Edits to a nanobody designed against a mycobacterial Ryr domain protein

The target was a ryanodine receptor Ryr domain-containing protein from Mycobacteriaceae.

Target sequence: MWSGPVEPIAQAIHERWRSAQIAAGKPAPSWQELDESRRESSRDQARDIPAKLRAVGCDIAPLDRTRANDFAFADEEVERLASAEHARWVRERTADGWTPGDKDAARKTTPYLVPFEELPAEIADYDRDAVREIPRLLASVGLRVVRGRTPTLAP

Starting nanobody, numbered sequentially: QVQLQESGGGLVQPGGSLRLSCAASGFTFGIHDDSWVRQAPGEGREWVSYITDYYDDAYYADSVKGRFTIARDNVKNTLYLLMDSLKSDDTAVYYCARDKYLLYFVVNPDGLIVWGQGTQVTVSS

Backbone model:
């Protein structure tokens, strides 16, 4: 019926953030308390994961519970994935009417609608950290990253 | 070098208002979630409010909800806490802070938080 793991992955993205806030003693809304635009932002991130992985020669497979899930991207893979994640974010913001300018959510302006290579290091590190978490995120929904093959049809 | 400078505290009567400011140098607000925390005498630190990087969603501790407002001015690179209907329980040193981890795959692996020197708020009749 539904088209795969997009919704579970999107909810997992939100729940990882929420759990970190709760652990720090801060309030955070549940998935159900979010408005639709916030939920859709997480879904957009989730939809893009398969394409990002294929771009670095990786794919998704079911989690193998009989072995350790110790996958980590090489540094050059992290750079390419982070660049792809930033490009996704730029497309999302642009489609939502954001334009270059000082950061202002009410006016929908941001200084970060630039290529990844032009980002301040602190901002680029956000994208690097996010993509390094993809293996753990996928594991939370019963999936793992595999290397060295083109995407195949799931059984 | 990252520096945070809080200001705007002072002595105020119950029911009064204050606006706290936090000016930042060496980094830009709105890259991470930005926070106000406070510490009353003899107490641990309490998160008061935070504003998210994306969409500027604001969240408040129950003890201040409806009375305090967090705001961020990205042109001035300044974080604000607008405090209304102040109570004696609000007496504390107030700090601004950033939380390093929060946007896509929310992870807080080392919990690095940048704190300023604080500004004293005293609510006394």
């Amino acid at each position: 019926m539904w088209s795969g793991p997009v919704e579970p992955i999107a909810q997992a993205i939100h729940e990882r953030w929420r759990s970190a806030q709760i652990a720090a003693g801060k309030p955070a809304p549940s998935w159900q308390e979010l408005d639709e635009s916030r939920r859709e932002s997480s879904r957009d991130q989730a939809r893009d994961i398969p394409a990002k992985l294929r771009a670095v020669g990786c794919d998704i497979a079911p989690l193998d519970r009989t072995r350790a899930n110790d996958f980590a991207f090489a540094d050059e893979e992290v750079e390419r994935l982070a660049s792809a994640e930033h490009a996704r974010w730029v497309r999302e913001r642009t489609a939502d009417g954001w334009t270059p300018g000082d950061k202002d959510a009410a006016r929908k302006t941001t200084p970060y609608l630039v290529p990844f290579e032009e980002l301040p290091a602190e901002i680029a590190d956000y994208d690097r950290d996010a993509v390094r978490e993809i293996p753990r995120l996928l594991a939370s929904v019963g999936l793992r990253v595999v290397r060295g093959r083109t995407p195949t049809l799931a059984p | 070098q990252v520096q945070l400078q809080e200001s705007g505290g002072g002595l105020v009567q119950p029911g009064g208002s204050l606006r706290l400011s936090c000016a930042a140098s060496g980094f830009t607000f709105g890259i991470h979630d930005d926070s106000w925390v406070r510490q009353a005498p003899g107490e641990g630190r309490e998160w008061v409010s935070y504003i998210t990087d994306y969409y500027d969603d604001a969240y408040y501790a129950d003890s201040v909800k409806g009375r305090f407002t967090i705001a961020r001015d990205n042109v001035k690179n300044t974080l604000y806490l607008l405090m209304d209907s102040l109570k004696s329980d609000d007496t504390a040193v107030y700090y601004c802070a950033r939380d390093k981890y929060l946007l896509y795959f929310v992870v807080n692996p080392d919990g690095l938080i940048v704190w300023g020197q604080g500004t004293q708020v005293t609510v006394s009749s």

All structures and binding effects described here were computational predictions, not measurements.

1. For p.Tyr101Asn, the predicted call was no difference from the starting design, which remained the reference (the best design so far). In the binder's CDR3, Tyr101 had only grazed target Gln21 and Tyr126, and Asn101 only grazed target Trp17. Binder Tyr104 lost its contact with target Glu85. The ring at 101 apparently contributed little.

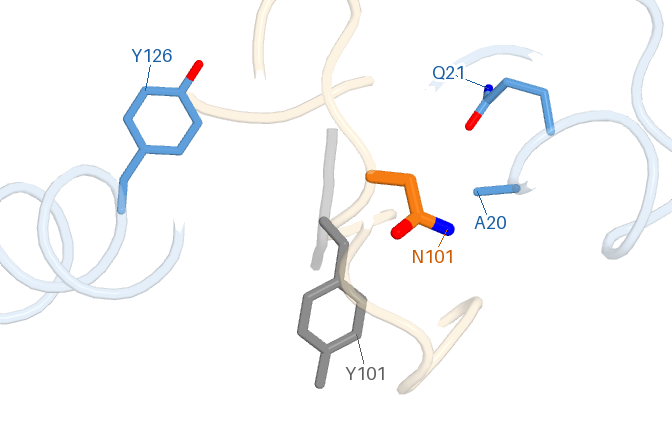
The p.Tyr101Asn site, with the old side chain gray, the new one orange, and target Ala20, Gln21 and Tyr126 blue. Dashes in these pictures mark polar contacts in a single prediction; the text follows the consensus of the predictions, so the two can differ.

2. The p.Tyr50Arg/p.Tyr104Phe mutant seemed, in prediction, to bind less strongly than the reference. In CDR2, Tyr50 had lain against target Trp17, Lys26 and Pro27 and hydrogen-bonded to the Pro27 backbone. In CDR3, Tyr104 had met target Gln45, Glu85 and Ala130. The mutant could not be placed reliably, so repulsion between Arg50 and target Lys26 was only a possible explanation.

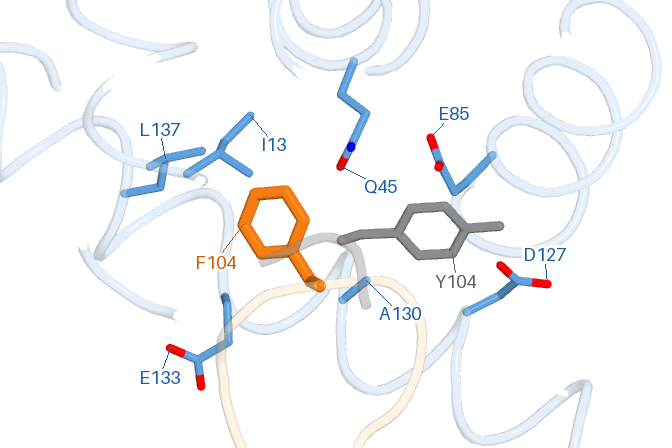
The p.Tyr104Phe edit overlaid on the reference pose, near target Gln45, Glu85 and Ala130.

3. For p.Asp33Thr/p.Tyr54Thr, modelled binding probably deteriorated. Asp33 in CDR1 had brushed target Trp17 and Gln21, while Tyr54 in CDR2 had rested on target Trp89. Threonine may have been too short to replace that aromatic contact, but there was no dependable structure to confirm it.

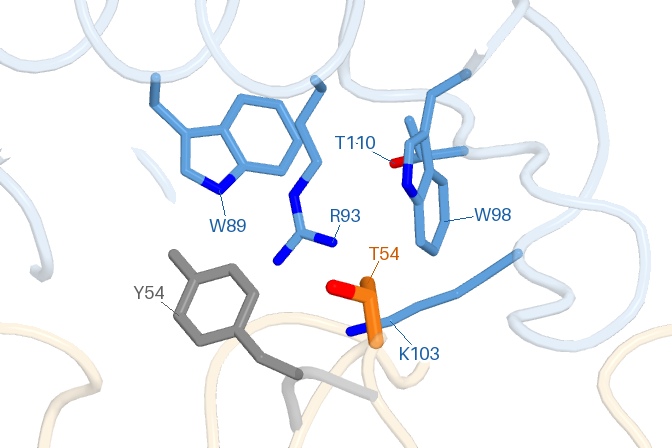
The p.Tyr54Thr edit overlaid on the reference pose, near target Trp89, Arg93 and Trp98.

4. With p.Asp57Ser/p.Tyr104His introduced, binding was predicted to weaken. Serine removed the charge with which Asp57 in CDR2 had paired with target Arg38, and histidine offered a smaller ring to target Gln45, Glu85 and Ala130. The mutant's binding mode was uncertain, and the two effects could not be separated.

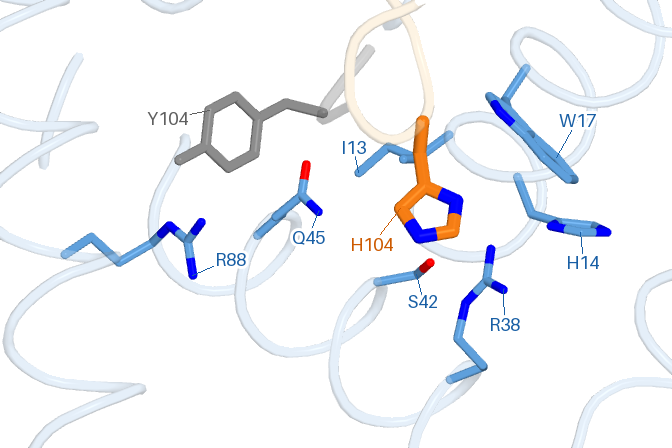
The p.Tyr104His edit among target Ile13, Trp17, Arg38 and Gln45.

5. The p.Tyr59Arg/p.Tyr104Leu mutant looked like a worse binder than the reference in prediction. Tyr59 in CDR2 had covered target Trp17 and Pro29, nonpolar rings that plausibly suited tyrosine better than charged arginine. The binder also lost its ring at 104, however, and no trustworthy complex emerged.

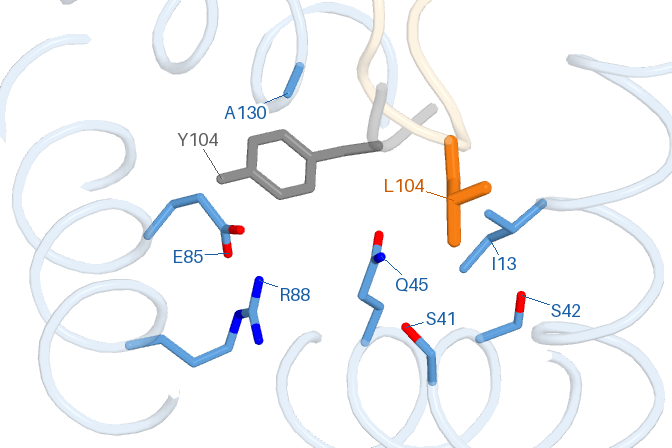
The p.Tyr104Leu edit among target Gln45, Glu85, Arg88 and Ala130.

6. For p.Tyr50Trp/p.Arg98Lys, the predicted call was worse. Tryptophan was bulkier than Tyr50 and lacked its hydroxyl, the likely donor to the target Pro27 backbone. Lysine retained the charge with which Arg98 in CDR3 had bridged to target Glu122. The mutant's position was unresolved, leaving the fate of both contacts unknown.

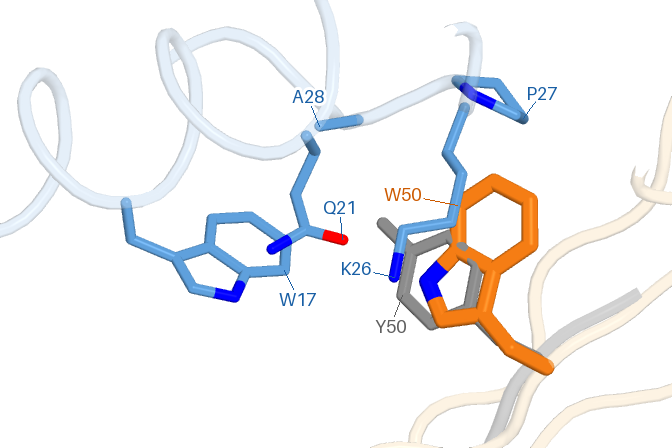
The p.Tyr50Trp edit overlaid on the reference pose, near target Trp17, Lys26 and Pro27.

7. The p.Asn108Arg mutant seemed, in prediction, to bind more strongly and became the reference. Asn108 in CDR3 had made no consistent target contact, whereas the longer, positive Arg108 formed a salt bridge with target Asp129. The binder shifted, losing the packing of His32 against target Tyr126 and the bridge from Arg98 to target Glu122. The new charge pair apparently outweighed those losses.

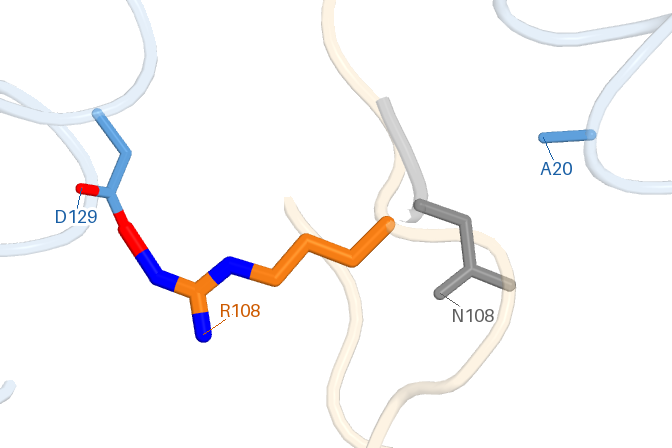
The p.Asn108Arg edit with target Ala20 and Asp129.

8. For p.Gly30Asp/p.Tyr55Asp, modelled binding probably improved, and both edits were carried forward. Asp30 in CDR1 kept the backbone hydrogen bond to target Lys103 and added a hydrogen bond to target Tyr112. In CDR2, Tyr55 had leaned on target Arg38 and hydrogen-bonded to target Ser41; Asp55 instead formed a salt bridge with target Arg93. Both acids plausibly suited their basic surroundings, although neither was tested alone.

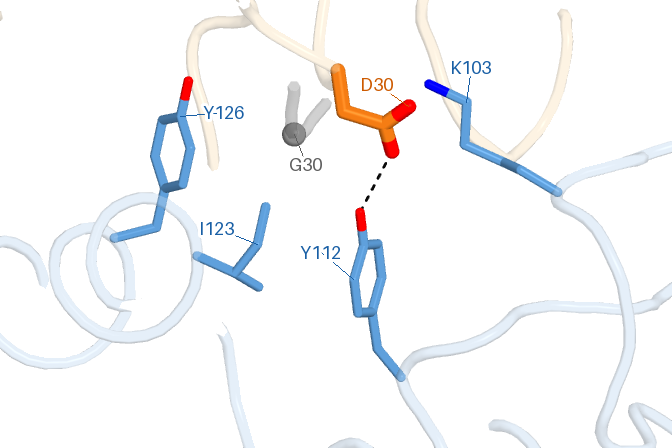
The p.Gly30Asp edit with target Lys103, Tyr112, Ile123 and Tyr126.

9. With p.Leu102Asn/p.Phe105Gly introduced into CDR3, binding was predicted to weaken. Position 102 only skimmed target Trp17, Ala20 and Gln21, before and after. Phe105 had nestled among target Ile13, Arg16, Ala130, Glu133 and Leu137, whereas glycine made only glancing contacts, and binder Tyr104 gained packing against target Ile13. The cost could have come from the missing ring, the polar residue at 102 or their combined effect on the loop.

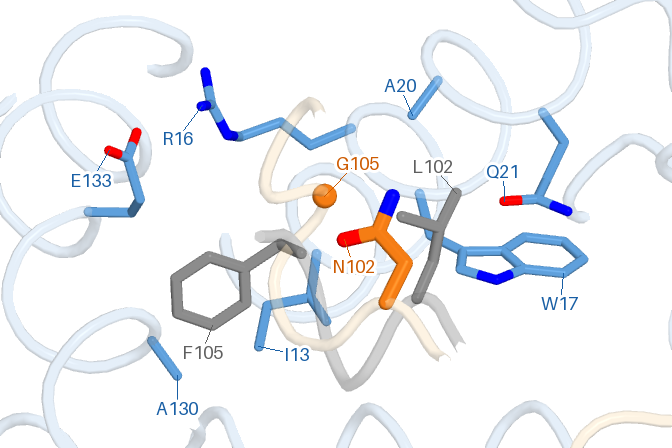
The p.Leu102Asn/p.Phe105Gly edits with target Ile13, Arg16, Trp17 and Ala20.

10. The p.Asp33Glu mutant looked like neither a better nor a worse binder in prediction and was not kept. Asp33 had no stable target contact in the reference. The longer Glu33 hydrogen-bonded to target Gln21 and bridged to target Lys26, but binder Asp99 lost its own bridge to that lysine, and Tyr104 lost packing against target Glu85 and Ala130. One acid appeared simply to have replaced another.

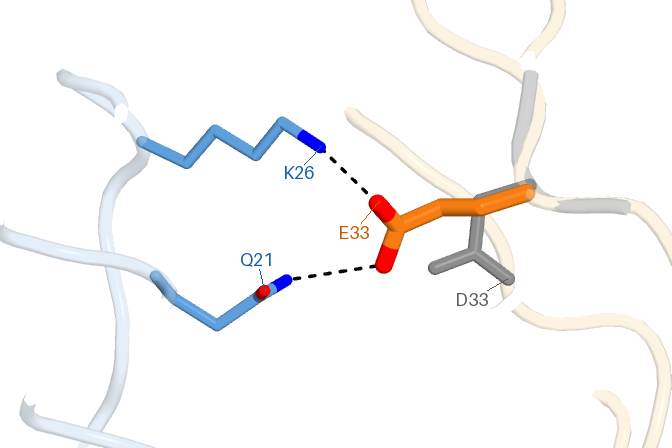
The p.Asp33Glu edit with target Gln21 and Lys26.

11. For p.Tyr54Trp/p.Tyr101Ala, the predicted call was better, and the mutant became the reference. Trp54 lay against target Trp89 and Tyr112, as Tyr54 had, but offered a broader ring. Ala101 made a backbone hydrogen bond to target Tyr126, which Tyr101 had scarcely reached, and binder Val107 gained contact with target Ala20. Fuller aromatic packing, a closer approach of CDR3 or both could have explained the gain.

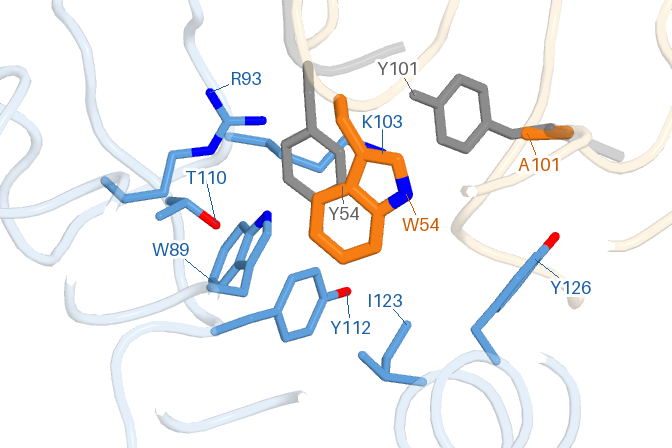
The p.Tyr54Trp/p.Tyr101Ala edits with target Trp89, Tyr112 and Tyr126.

12. The p.Phe29Lys/p.Asp99Trp mutant seemed, in prediction, to bind far less strongly than the reference. In CDR3, the salt bridge from Asp99 to target Lys26 gave way to a marginal tryptophan contact. In CDR1, Phe29 had brushed target Glu122 and Lys29 had no lasting partner, while neighbouring Asp30 lost its bridge to target Lys103 and hydrogen bonds to target Tyr112 and Glu122. A disturbed CDR1 may therefore have compounded the lost charge pair.

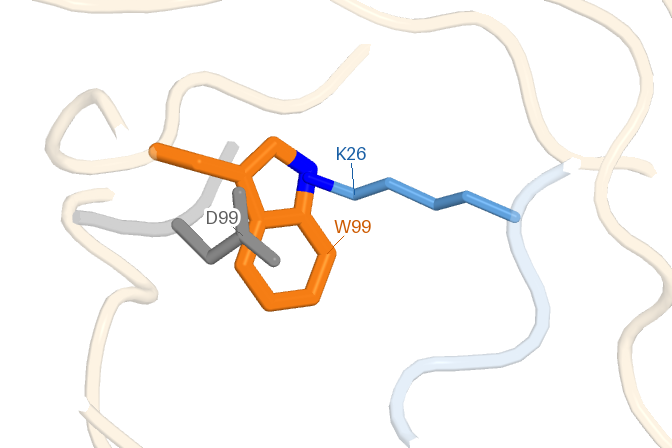
The p.Asp99Trp edit with target Lys26.

13. For p.Tyr50Asn/p.Tyr104Met, modelled binding probably deteriorated, and by a wide margin. Tyr50 had engaged target Trp17, Gln21, Lys26 and Pro27; Asn50 only skimmed target Trp17 and Pro29 and lacked the backbone hydrogen bond. Met104 kept target Gln45 but lost Glu85 and Ala130. The result fitted a need for tyrosine at 50, although that edit was again not isolated.

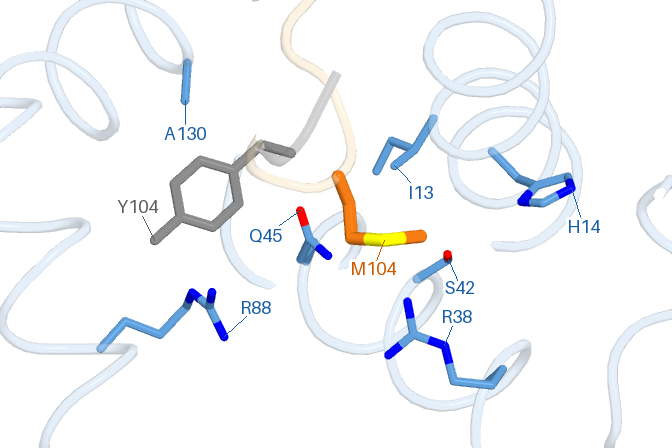
The p.Tyr104Met edit among target Ile13, Gln45, Arg88 and Ala130.

14. With p.Asp57Ser/p.Arg108Gly introduced, binding was predicted to weaken. Two salt bridges disappeared: Ser57 hardly reached target Arg38, and Gly108 had no side chain to offer target Asp129. Binder Asp30 also lost its bridge to target Lys103 and sat near the like-charged target Glu122. This agreed with the earlier benefit of Arg108, though the share due to Ser57 was unknown.

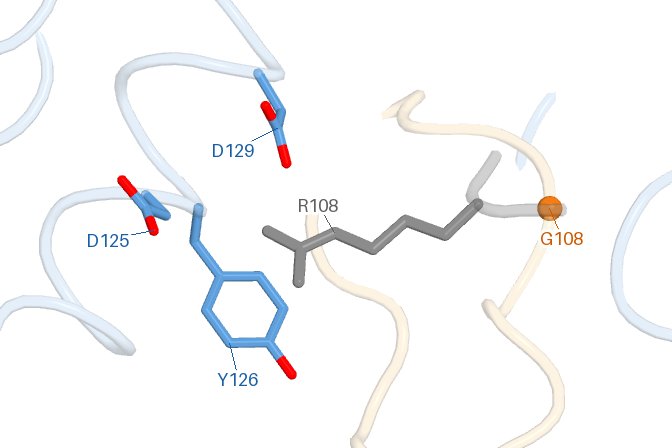
The p.Arg108Gly edit with target Asp125, Tyr126 and Asp129.

15. The p.Trp54Phe/p.Phe105Arg mutant looked like a worse binder than the reference in prediction. Phe54 only grazed target Trp89 and Arg93, where tryptophan had rested on target Trp89 and Tyr112. Arg105 found no steady partner, vacating the site formed by target Ile13, Arg16, Ala130, Glu133, Ile134 and Leu137. A charge may have been unwelcome in that largely nonpolar site, and the smaller ring at 54 may also have mattered.

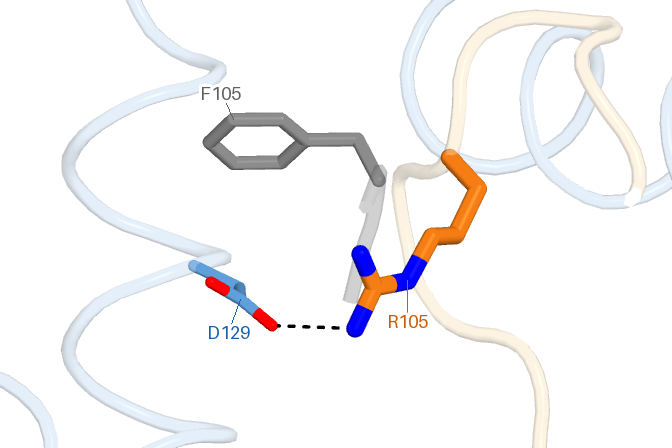
The p.Phe105Arg edit with target Asp129, the reference binder overlaid on the mutant's pose.

16. For p.Tyr104Asn/p.Phe105Gly, the predicted call was no difference, and the reference stood. The packing of both rings gave way to faint contacts, from Asn104 to target Ile13, Trp17 and Gln45 and from Gly105 to target Ile13 and Arg16. Binder Trp47 and Trp54 gained contacts with target Gly25 and Tyr126, respectively, but these did not clearly explain the tolerance. Neither CDR3 ring appeared indispensable, so the result for mutant 9 could not be assigned to Gly105 alone.

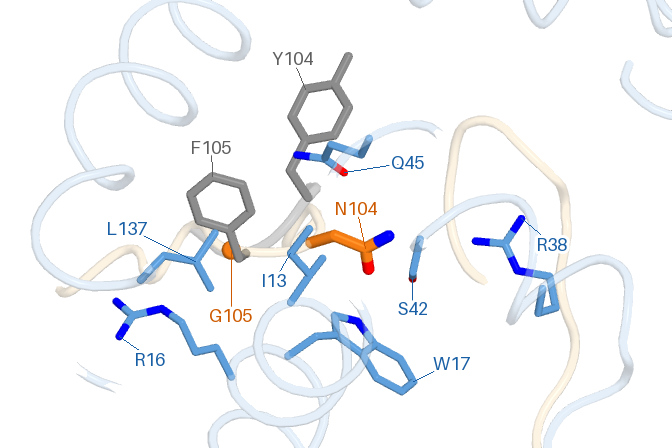
The p.Tyr104Asn/p.Phe105Gly edits with target Ile13, Arg16, Trp17 and Gln45.

17. The p.Phe29His/p.Lys100Ile mutant seemed, in prediction, to bind far less strongly than the reference. His29 lay more closely against target Glu122 than Phe29 had, and Ile100 in CDR3 lost the lysine's slight contact with target Tyr126. These local changes explained little. Elsewhere, binder Trp54, Asp55 and Ala101 lost their interactions with target Trp89, Arg93 and Tyr126, respectively, suggesting that Phe29, Lys100 or both helped to position the loops.

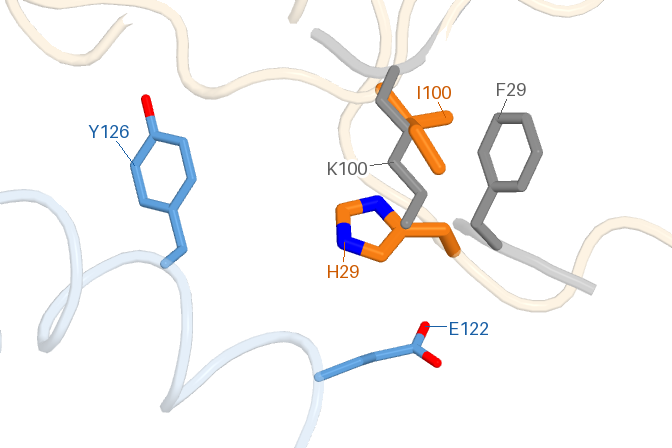
The p.Phe29His/p.Lys100Ile edits with target Glu122 and Tyr126.

The best design overall was mutant 11, which carried p.Gly30Asp/p.Tyr54Trp/p.Tyr55Asp/p.Tyr101Ala/p.Asn108Arg. It was predicted to bind far better than the starting nanobody, and its interface was modelled with confidence.

Final sequence: QVQLQESGGGLVQPGGSLRLSCAASGFTFDIHDDSWVRQAPGEGREWVSYITDWDDDAYYADSVKGRFTIARDNVKNTLYLLMDSLKSDDTAVYYCARDKALLYFVVRPDGLIVWGQGTQVTVSS

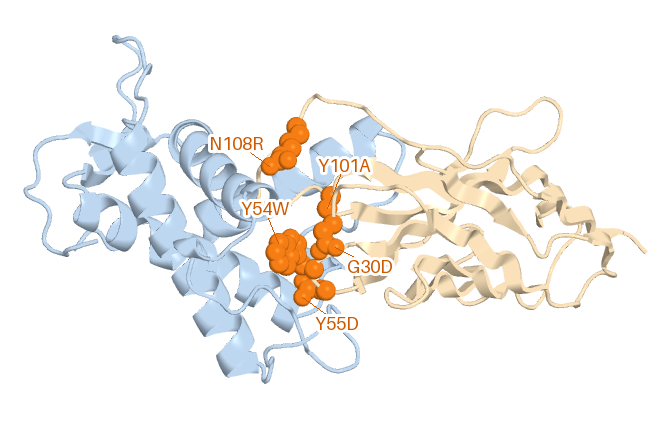
The final complex, with the target pale blue, the binder pale orange and the side chains that differ from the start as orange spheres.

The predictions favored a binder that matched the target's charges. The clearest case, and the only gain traced to a single edit, was Arg108 opposite target Asp129. The best design also set acids against the target's basic residues: Asp30 and Asp53 against Lys103, Asp55 against Arg38 and Arg93, Asp57 against Arg38, and Asp99 against Lys26.

On the evidence of paired edits, the predictions also favored aromatic side chains in CDR2: Tyr50 on target Trp17 and Pro27, Trp54 on target Trp89 and Tyr112, and Tyr59 on target Trp17 and Pro29. A small residue sufficed at binder position 101. Binder Tyr104 and Phe105 made broad contacts, yet could be replaced together by asparagine and glycine without evident cost.

The predictions disfavored combinations that replaced Tyr50, shrank residue 54, removed the charges at 57, 99 or 108, or put arginine at 105. They also argued for leaving binder Phe29 and Lys100 in place, however little those residues touched the target.